Q: What is the target, and where does the binder sit on it?

A: It is an ANTAR domain-containing protein, possibly just one domain of it. The site is a mostly helical surface bordered by loops, and the binder is an 81-residue minibinder. All structures here are computed, and every effect on binding is a model's judgment of the interface rather than a measurement.

Q: The target sequence is: MTPAEGTMISKPRSGPDEPHATAAEPDRIVELEEEIGQLKEAVTSHAVVDQAIGVLVALGRVTPDQGWAVLREVSQHTNIKLRCVAEMILIWGHSGDDLPPDVRATLEDTLDRCGPTQLPGAPPVPPAD

The starting binder is: SPKREFSSWEEAFDWAQAEMTSSPEKFRRFLELALKSPYGNQFAAALEVAYQRGGKEGLRELLKNPEFRRRFLEIVERVNQ

Backbone model:
């Protein structure tokens, strides 16, 4: 049964000009650019965290799993995003620039709990009691 | 080509350490191969920092870790084909 629909076209030529009717394309382009930026951020953040773990392994004498735990704990105690902590550690590892004091103190306390750690090139830790 | 055989990890380490420091191209090749390993970013970053901050002694200290030592020596064998 094929219904014959008298299609009542309500609107004749509103000379529609929608060449870039996807001129909503500016909105879609913005959305795509944001998604791409978020993906790049996620990929970059993961790689930086892995690299910071490598720095901690080399300089903190910890295993990779311990390095991850150290990063997480420093981030939690300082309330600094994990990626930002990782970036600080990566820069410090390659350049030797000092860490912010709260980050360094937390890092040293956390590394002490994971094992005997003397950061290469750091001054000796005073005897603690 | 001649394959190097090592009687101990210390001998293999001494050879590999000397090999890496003999030219910048060999060091770069080590890092490239490290990046392709399962712990690539961690391992490559550890190698680069250990050598940059402590030279041969820094690298030796890092490679006391058995997991990194094993992977380092695997890379040495690939470079030493």
């Amino acid at each position: 049964m094929t219904p014959a629909e008298g299609t009542m076209i309500s609107k004749p030529r509103s000379g529609p000009d929608e060449p870039h009717a996807t001129a909503a394309e500016p909105d879609r382009i913005v959305e795509l650019e944001e998604e791409i930026g978020q993906l790049k951020e996620a990929v970059t953040s993961h790689a930086v965290v892995d690299q910071a773990i490598g720095v901690l392994v080399a300089l903190g004498r910890v295993t990779p799993d311990q390095g991850w735990a150290v990063l997480r704990e420093v981030s939690q105690h300082t309330n600094i995003k994990l990626r930002c902590v990782a970036e600080m550690i990566l820069i410090w590892g390659h350049s030797g620039d000092d860490l912010p004091p709260d980050v360094r103190a937390t890092l040293e306390d956390t590394l002490d709990r994971c094992g005997p750690t003397q950061l290469p090139g750091a001054p000796p830790v005073p005897p603690a009691d | 080509s001649p394959k190097r055989e090592f009687s101990s990890w210390e001998e293999a380490f001494d050879w590999a350490q000397a090999e890496m420091t003999s030219s910048p191209e060999k060091f770069r090749r080590f890092l490239e191969l490290a990046l392709k390993s399962p712990y690539g970013n961690q391992f490559a970053a550890a190698l680069e920092v250990a050598y940059q901050r402590g030279g041969k002694e820094g690298l030796r200290e890092l490679l006391k870790n058995p997991e990194f030592r094993r992977r380092f020596l695997e890379i040495v064998e690939r470079v030493n084909q």

How do they meet?

A: Mostly through the binder's third helix, which runs from the target's D50 and Q51, past G54, to L59 and H94. The fourth and fifth helices reach the target's V57, A58 and R61. Each step is compared with the baseline, the best design so far, and mutations always refer to the binder.

Q: What does T21->S do?

A: It brings a predicted loss. T21, in the first helix, has no stable contact with the target, yet the serine variant cannot be placed with confidence. The contacts do not explain this.

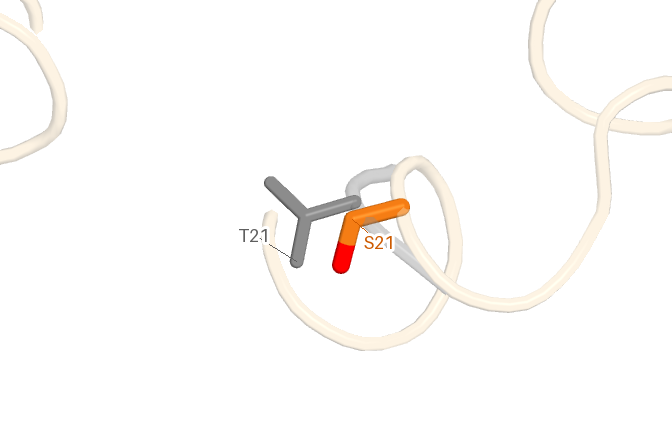
T21->S on the earlier pose, with the old side chain gray and the new one orange; target residues, blue in these close-ups, are too distant to appear. Here and below, any dashes link polar atoms that lie close in one sampled model; a bond that most other predictions lack is treated as absent in the text.

Q: And A46->I + E61->D?

A: A loss is predicted. A46 rests on the target's G54, and E61 forms a salt bridge with the target's R61. The variant has no reliable pose. Isoleucine may crowd the glycine, or the shorter aspartate may fall short of the arginine.

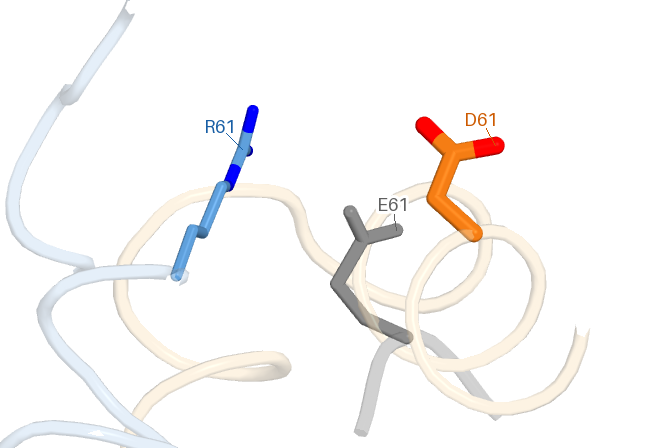
E61->D on the earlier pose, beside the target's R61.

Q: How does E48->Y + R78->L fare?

A: The pair comes out as a predicted loss. E48 lies against the target's H94, while R78, in the fifth helix, makes no lasting contact. Both lose their charge, and the model finds no convincing placement.

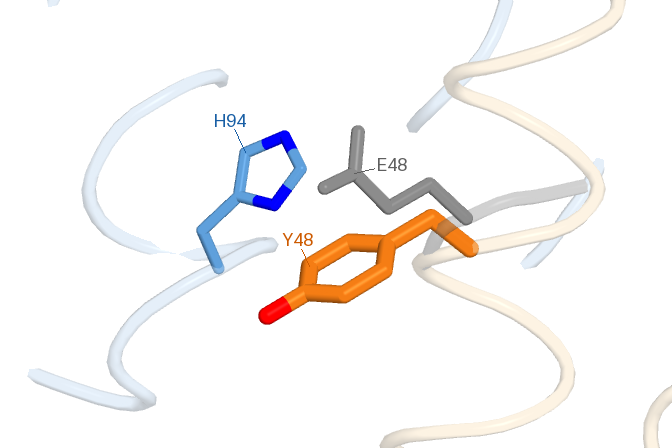
E48->Y on the earlier pose, beside the target's H94.

Q: What about Q42->A + L62->Q?

A: Another predicted loss. Q42 hydrogen-bonds to the target's D50 and leans on D50 and I53, while L62 touches the target's A58. The pose becomes uncertain, perhaps because alanine covers less surface or because glutamine makes a hydrophobic contact polar.

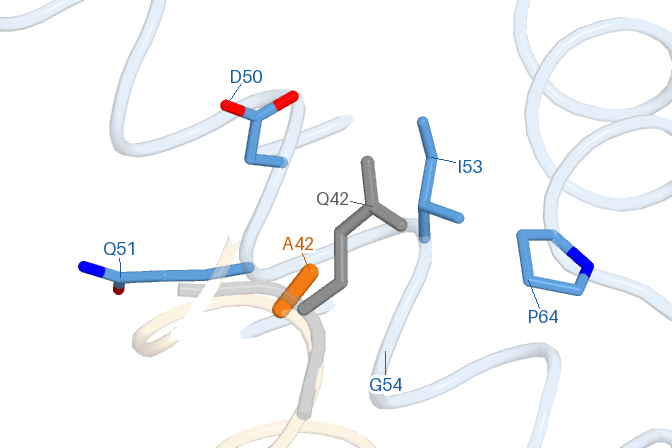
Q42->A on the earlier pose, with the target's D50, Q51, I53, G54 and P64.

Q: What follows from A46->S + F68->Y?

A: The prediction is a loss. Each mutation adds a hydroxyl at a nonpolar contact, A46 with the target's G54 and F68 with its V57. Burying a hydroxyl without a partner is costly, but with no dependable pose that remains a guess.

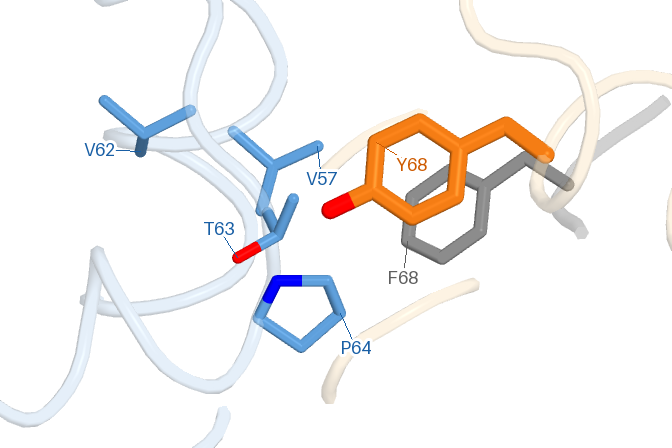
F68->Y on the earlier pose, with the target's V57, V62, T63 and P64.

Q: And N41->M + R53->N?

A: This also gives a predicted loss. N41 touches the target's D50. R53 lies along the target's L59 and hydrogen-bonds to the backbone of G93, a double role for which asparagine is probably too short. The variant's placement is unresolved, and either mutation could be responsible.

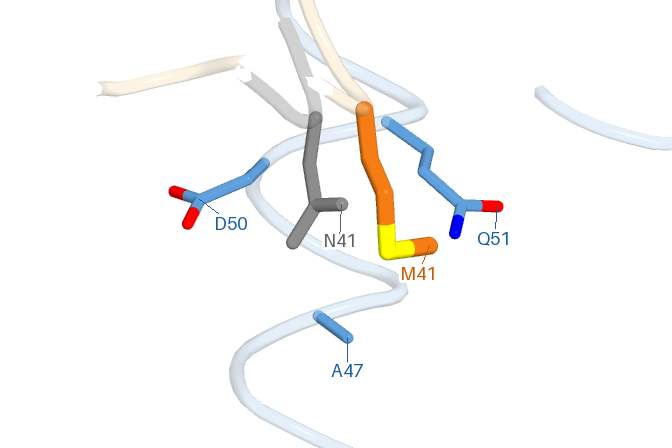
N41->M on the earlier pose, with the target's A47, D50 and Q51.

Q: What does A46->W + A50->M do?

A: The model predicts a loss. The binder's A46 sits on the target's G54, and its A50 only grazes the target's A58. No trustworthy pose emerges. Small residues let helices approach closely, so the added bulk may hold them apart.

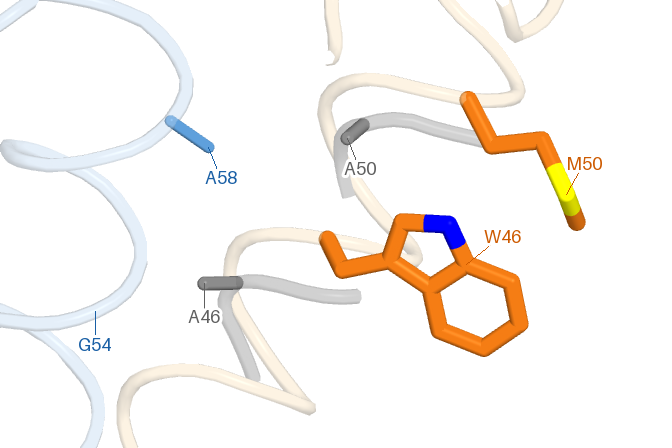
A46->W + A50->M on the earlier pose, facing the target's G54 and A58.

Q: How about A46->P + R53->L?

A: It is a predicted loss, with no settled pose. Proline tends to disrupt a helix, here just where it meets the target's G54. Leucine could still touch the target's L59, but its side chain cannot make R53's hydrogen bond to G93.

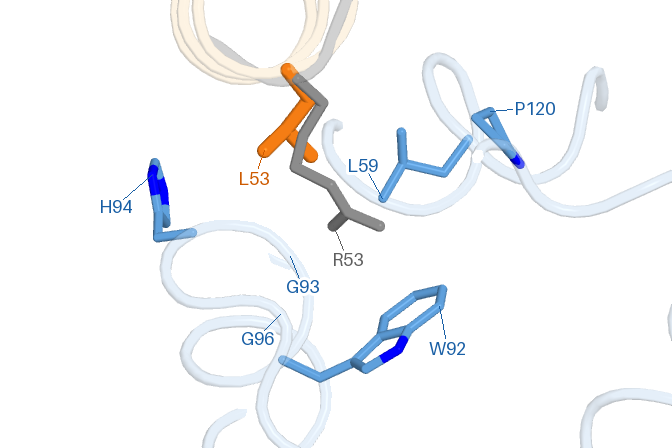
R53->L on the earlier pose, with the target's L59, W92, G93, H94, G96 and P120.

Q: And Q42->S + E61->Q?

A: A predicted loss results. Serine has less reach toward the target's D50 and I53, and glutamine lacks the charge for the salt bridge with the target's R61. The model is unsure of the complex, and the two effects cannot be separated.

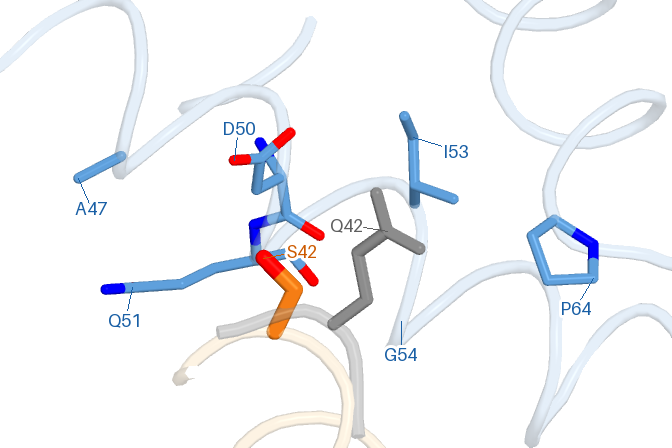
Q42->S on the earlier pose, with the target's A47, D50, Q51, I53, G54 and P64.

Q: What does E48->Y do alone?

A: It yields a predicted loss, so this mutation needs no help from R78->L to do harm. Glutamate's contact with the target's H94 gives way to an uncertain pose. The ring may fit poorly there, or the negative charge may matter.

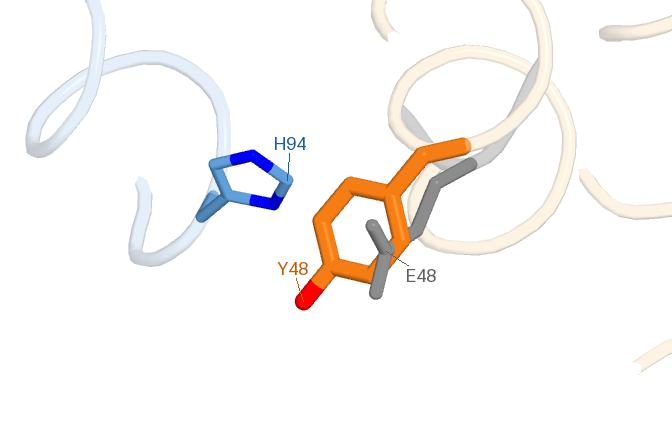
E48->Y alone on the earlier pose, next to the target's H94.

Q: What about A45->L + E61->R?

A: The computed result is a loss, without a reliable pose. Leucine may be too large where A45 meets the target's Q51. Arginine at binder position 61 could also repel the target's R61, formerly its salt-bridge partner.

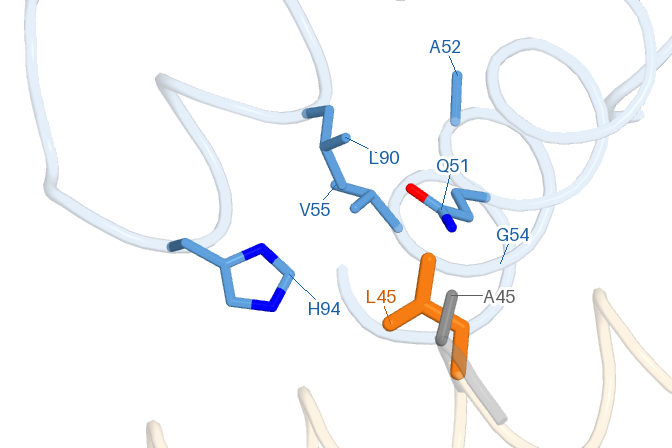
A45->L, with the target's Q51, A52, G54, V55, L90 and H94.

Q: And E48->Y + Q52->S?

A: Again a loss is predicted. Both original residues touch the target's H94, and Q52 hydrogen-bonds to its backbone and side chain. The variant is not confidently placed, but since E48->Y loses alone, this says little about serine.

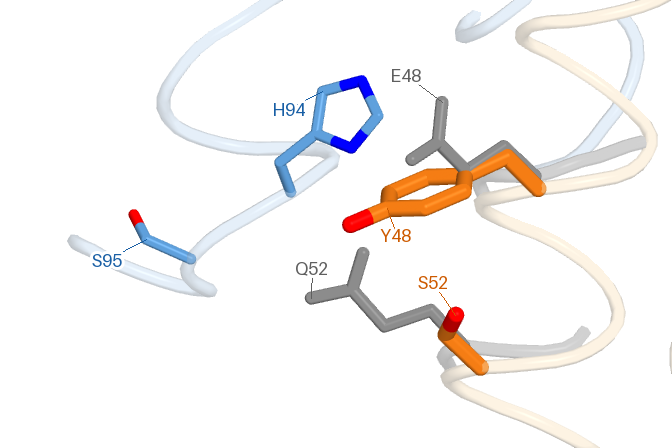
E48->Y + Q52->S on the earlier pose, with the target's H94 and S95.

Q: What does Q42->I + F68->Q do?

A: It brings a predicted gain and becomes the baseline. I42 gives up the hydrogen bond to the target's D50 but rests on D50, I53 and now P64. Q68 only brushes the target's V57, which the binder's A46 now touches as the pose shifts. Nonpolar coverage at position 42 may be worth more than the hydrogen bond, though neither mutation is tested alone.

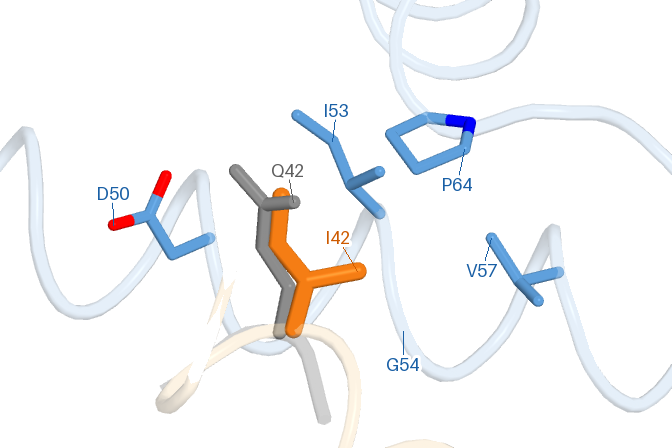
Q42->I, with the target's D50, I53, G54, V57 and P64.

Q: How does L35->K + E61->V fare?

A: The predicted gain is large, and both mutations join the baseline. Position 35, in the second helix, has no stable target contact before or after. V61 has none either, so the salt bridge with the target's R61 is gone. The pose moves, and Q52 loses its bond to the backbone of the target's H94. These contacts do not account for the gain, but they suggest the salt bridge is dispensable.

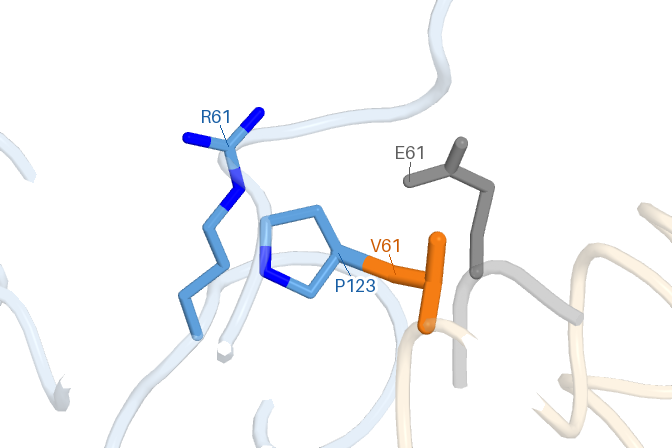
E61->V, with the target's R61 and P123.

Q: And N65->Q?

A: A gain is predicted, and it is carried forward. N65, in a binder loop, makes no lasting contact, whereas Q65 hydrogen-bonds to the backbone of the target's V57. The extra methylene plausibly supplies the reach. As the pose shifts, Q52 regains its bond to the target's H94 backbone and L62 settles on the target's A58, while V49 leaves the target's L59.

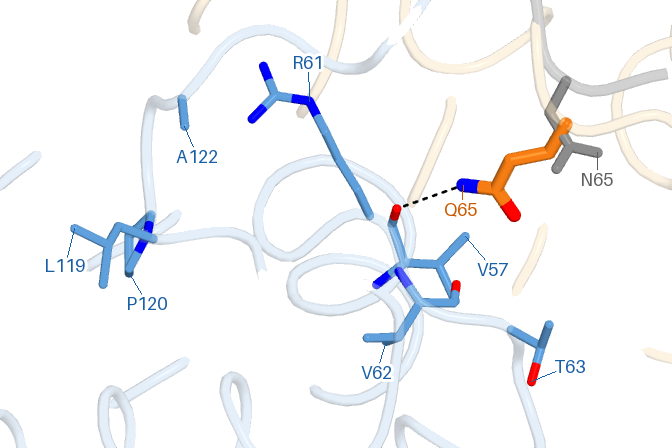
N65->Q, with the target's V57, R61, V62, T63, L119, P120 and A122.

Q: What about F43->L + R71->H?

A: This is a predicted gain and the new baseline. Neither position, in the third and fifth helices, holds a target contact before or after, so the effect is presumably indirect. V49 returns to the target's L59, and Q65 bonds to the backbone of the target's V62. Meanwhile N41 leaves the target's D50, and hydrogen bonds disappear from Y39 to the target's D65 and from Q52 to the target's H94 side chain.

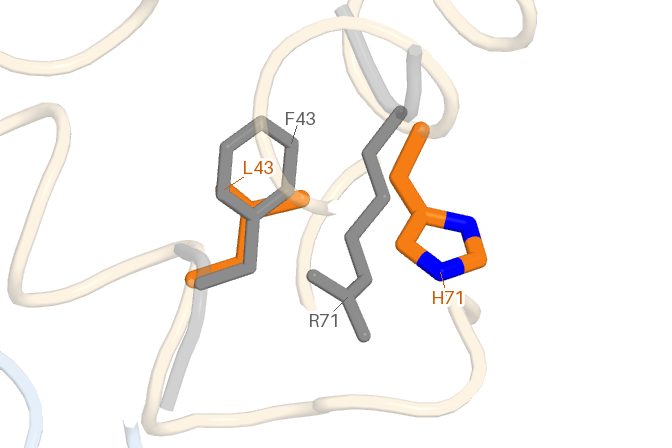
F43->L + R71->H, with no target residue near enough to draw.

Q: What does R53->G + Q65->T do?

A: It causes a large predicted loss. In the baseline, R53 lies on the target's L59 and bonds to the backbone of W92 and G93, while Q65 bonds to the backbone of the target's V62. Glycine has no side chain and threonine is short, so both anchors probably go. No credible pose remains.

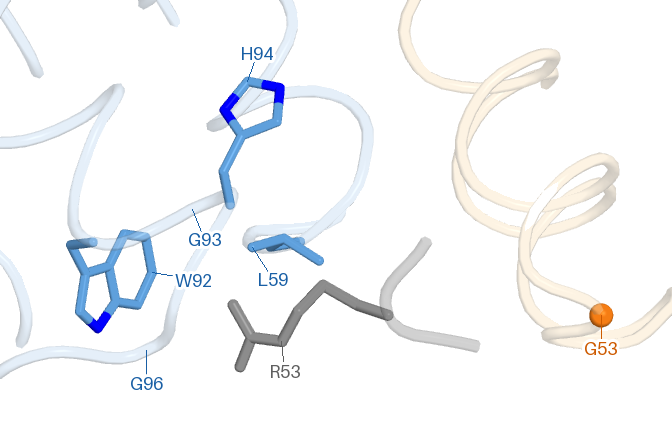
R53->G on the earlier pose, with the target's L59, W92, G93, H94 and G96.

Q: And R53->Q + L62->F?

A: The model predicts a large loss. Q53 keeps the contact with the target's L59 and the bond to G93, but not the bond to W92. F62 touches the target's A58 as well as V57, which L62 already covers, and the binder's V61 loses a contact it has by now made with the target's R61. The missing bond or the bulkier ring could be the cause.

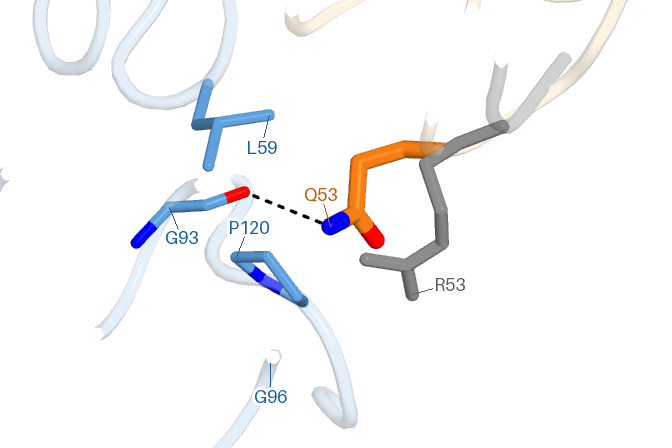
R53->Q with the old binder laid onto the new pose, showing the target's L59, G93, G96 and P120.

Q: How about N41->Y + Q52->Y?

A: The prediction is essentially unchanged, so the baseline stays. Y41 keeps asparagine's contact with the target's Q51 and adds A47. Y52 still rests on the target's H94 but loses the backbone hydrogen bond, and V49 picks up the target's A58. The added packing may offset the lost bond.

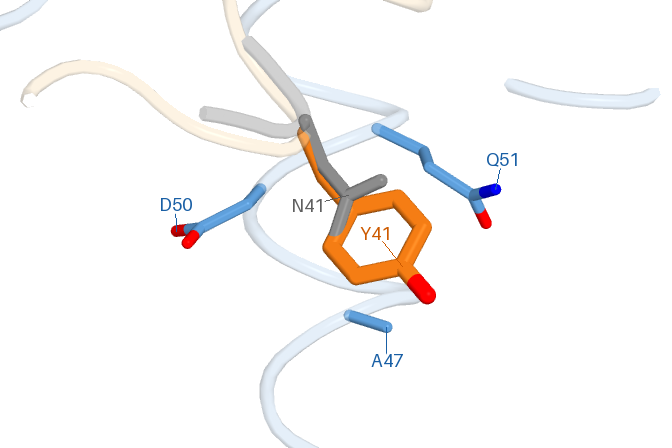
N41->Y, with the target's A47, D50 and Q51.

Q: Which design is best overall?

A: The one carrying L35->K + Q42->I + F43->L + E61->V + N65->Q + F68->Q + R71->H. It shows a large predicted gain over the start, and its interface is modelled with confidence.

Its sequence is: SPKREFSSWEEAFDWAQAEMTSSPEKFRRFLELAKKSPYGNILAAALEVAYQRGGKEGLRVLLKQPEQRRHFLEIVERVNQ

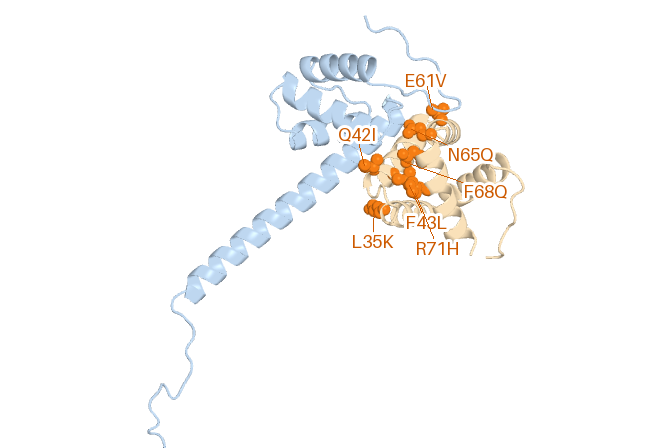
The whole final complex, with the target pale blue, the binder pale orange and the side chains that differ from the start as orange spheres.

Q: What does this target want from a binder?

A: The predictions favor a closely fitting helix with a nonpolar face. Binder I42 covers the target's D50, I53 and P64, with Y39 also on P64. Small alanines at 45 and 46 meet the target's Q51, G54 and V57, and V49 touches its L59 and H94. From the next helix, L62 rests on the target's V57, and V61 lies against its R61 without needing a salt bridge.

Around that face, the predictions favor long polar side chains that reach the target's backbone: R53 to W92 and G93, Q65 to V62, and Q52 to H94, although tyrosines at 41 and 52 together are tolerated.

They disfavor replacing A46 or R53, enlarging A45, shrinking position 42, and putting glutamine or phenylalanine at 62, though all that evidence comes from paired mutations. Only E48->Y and T21->S give predicted losses on their own, both in the starting design, and the latter is a caution that even a small change away from the interface can matter.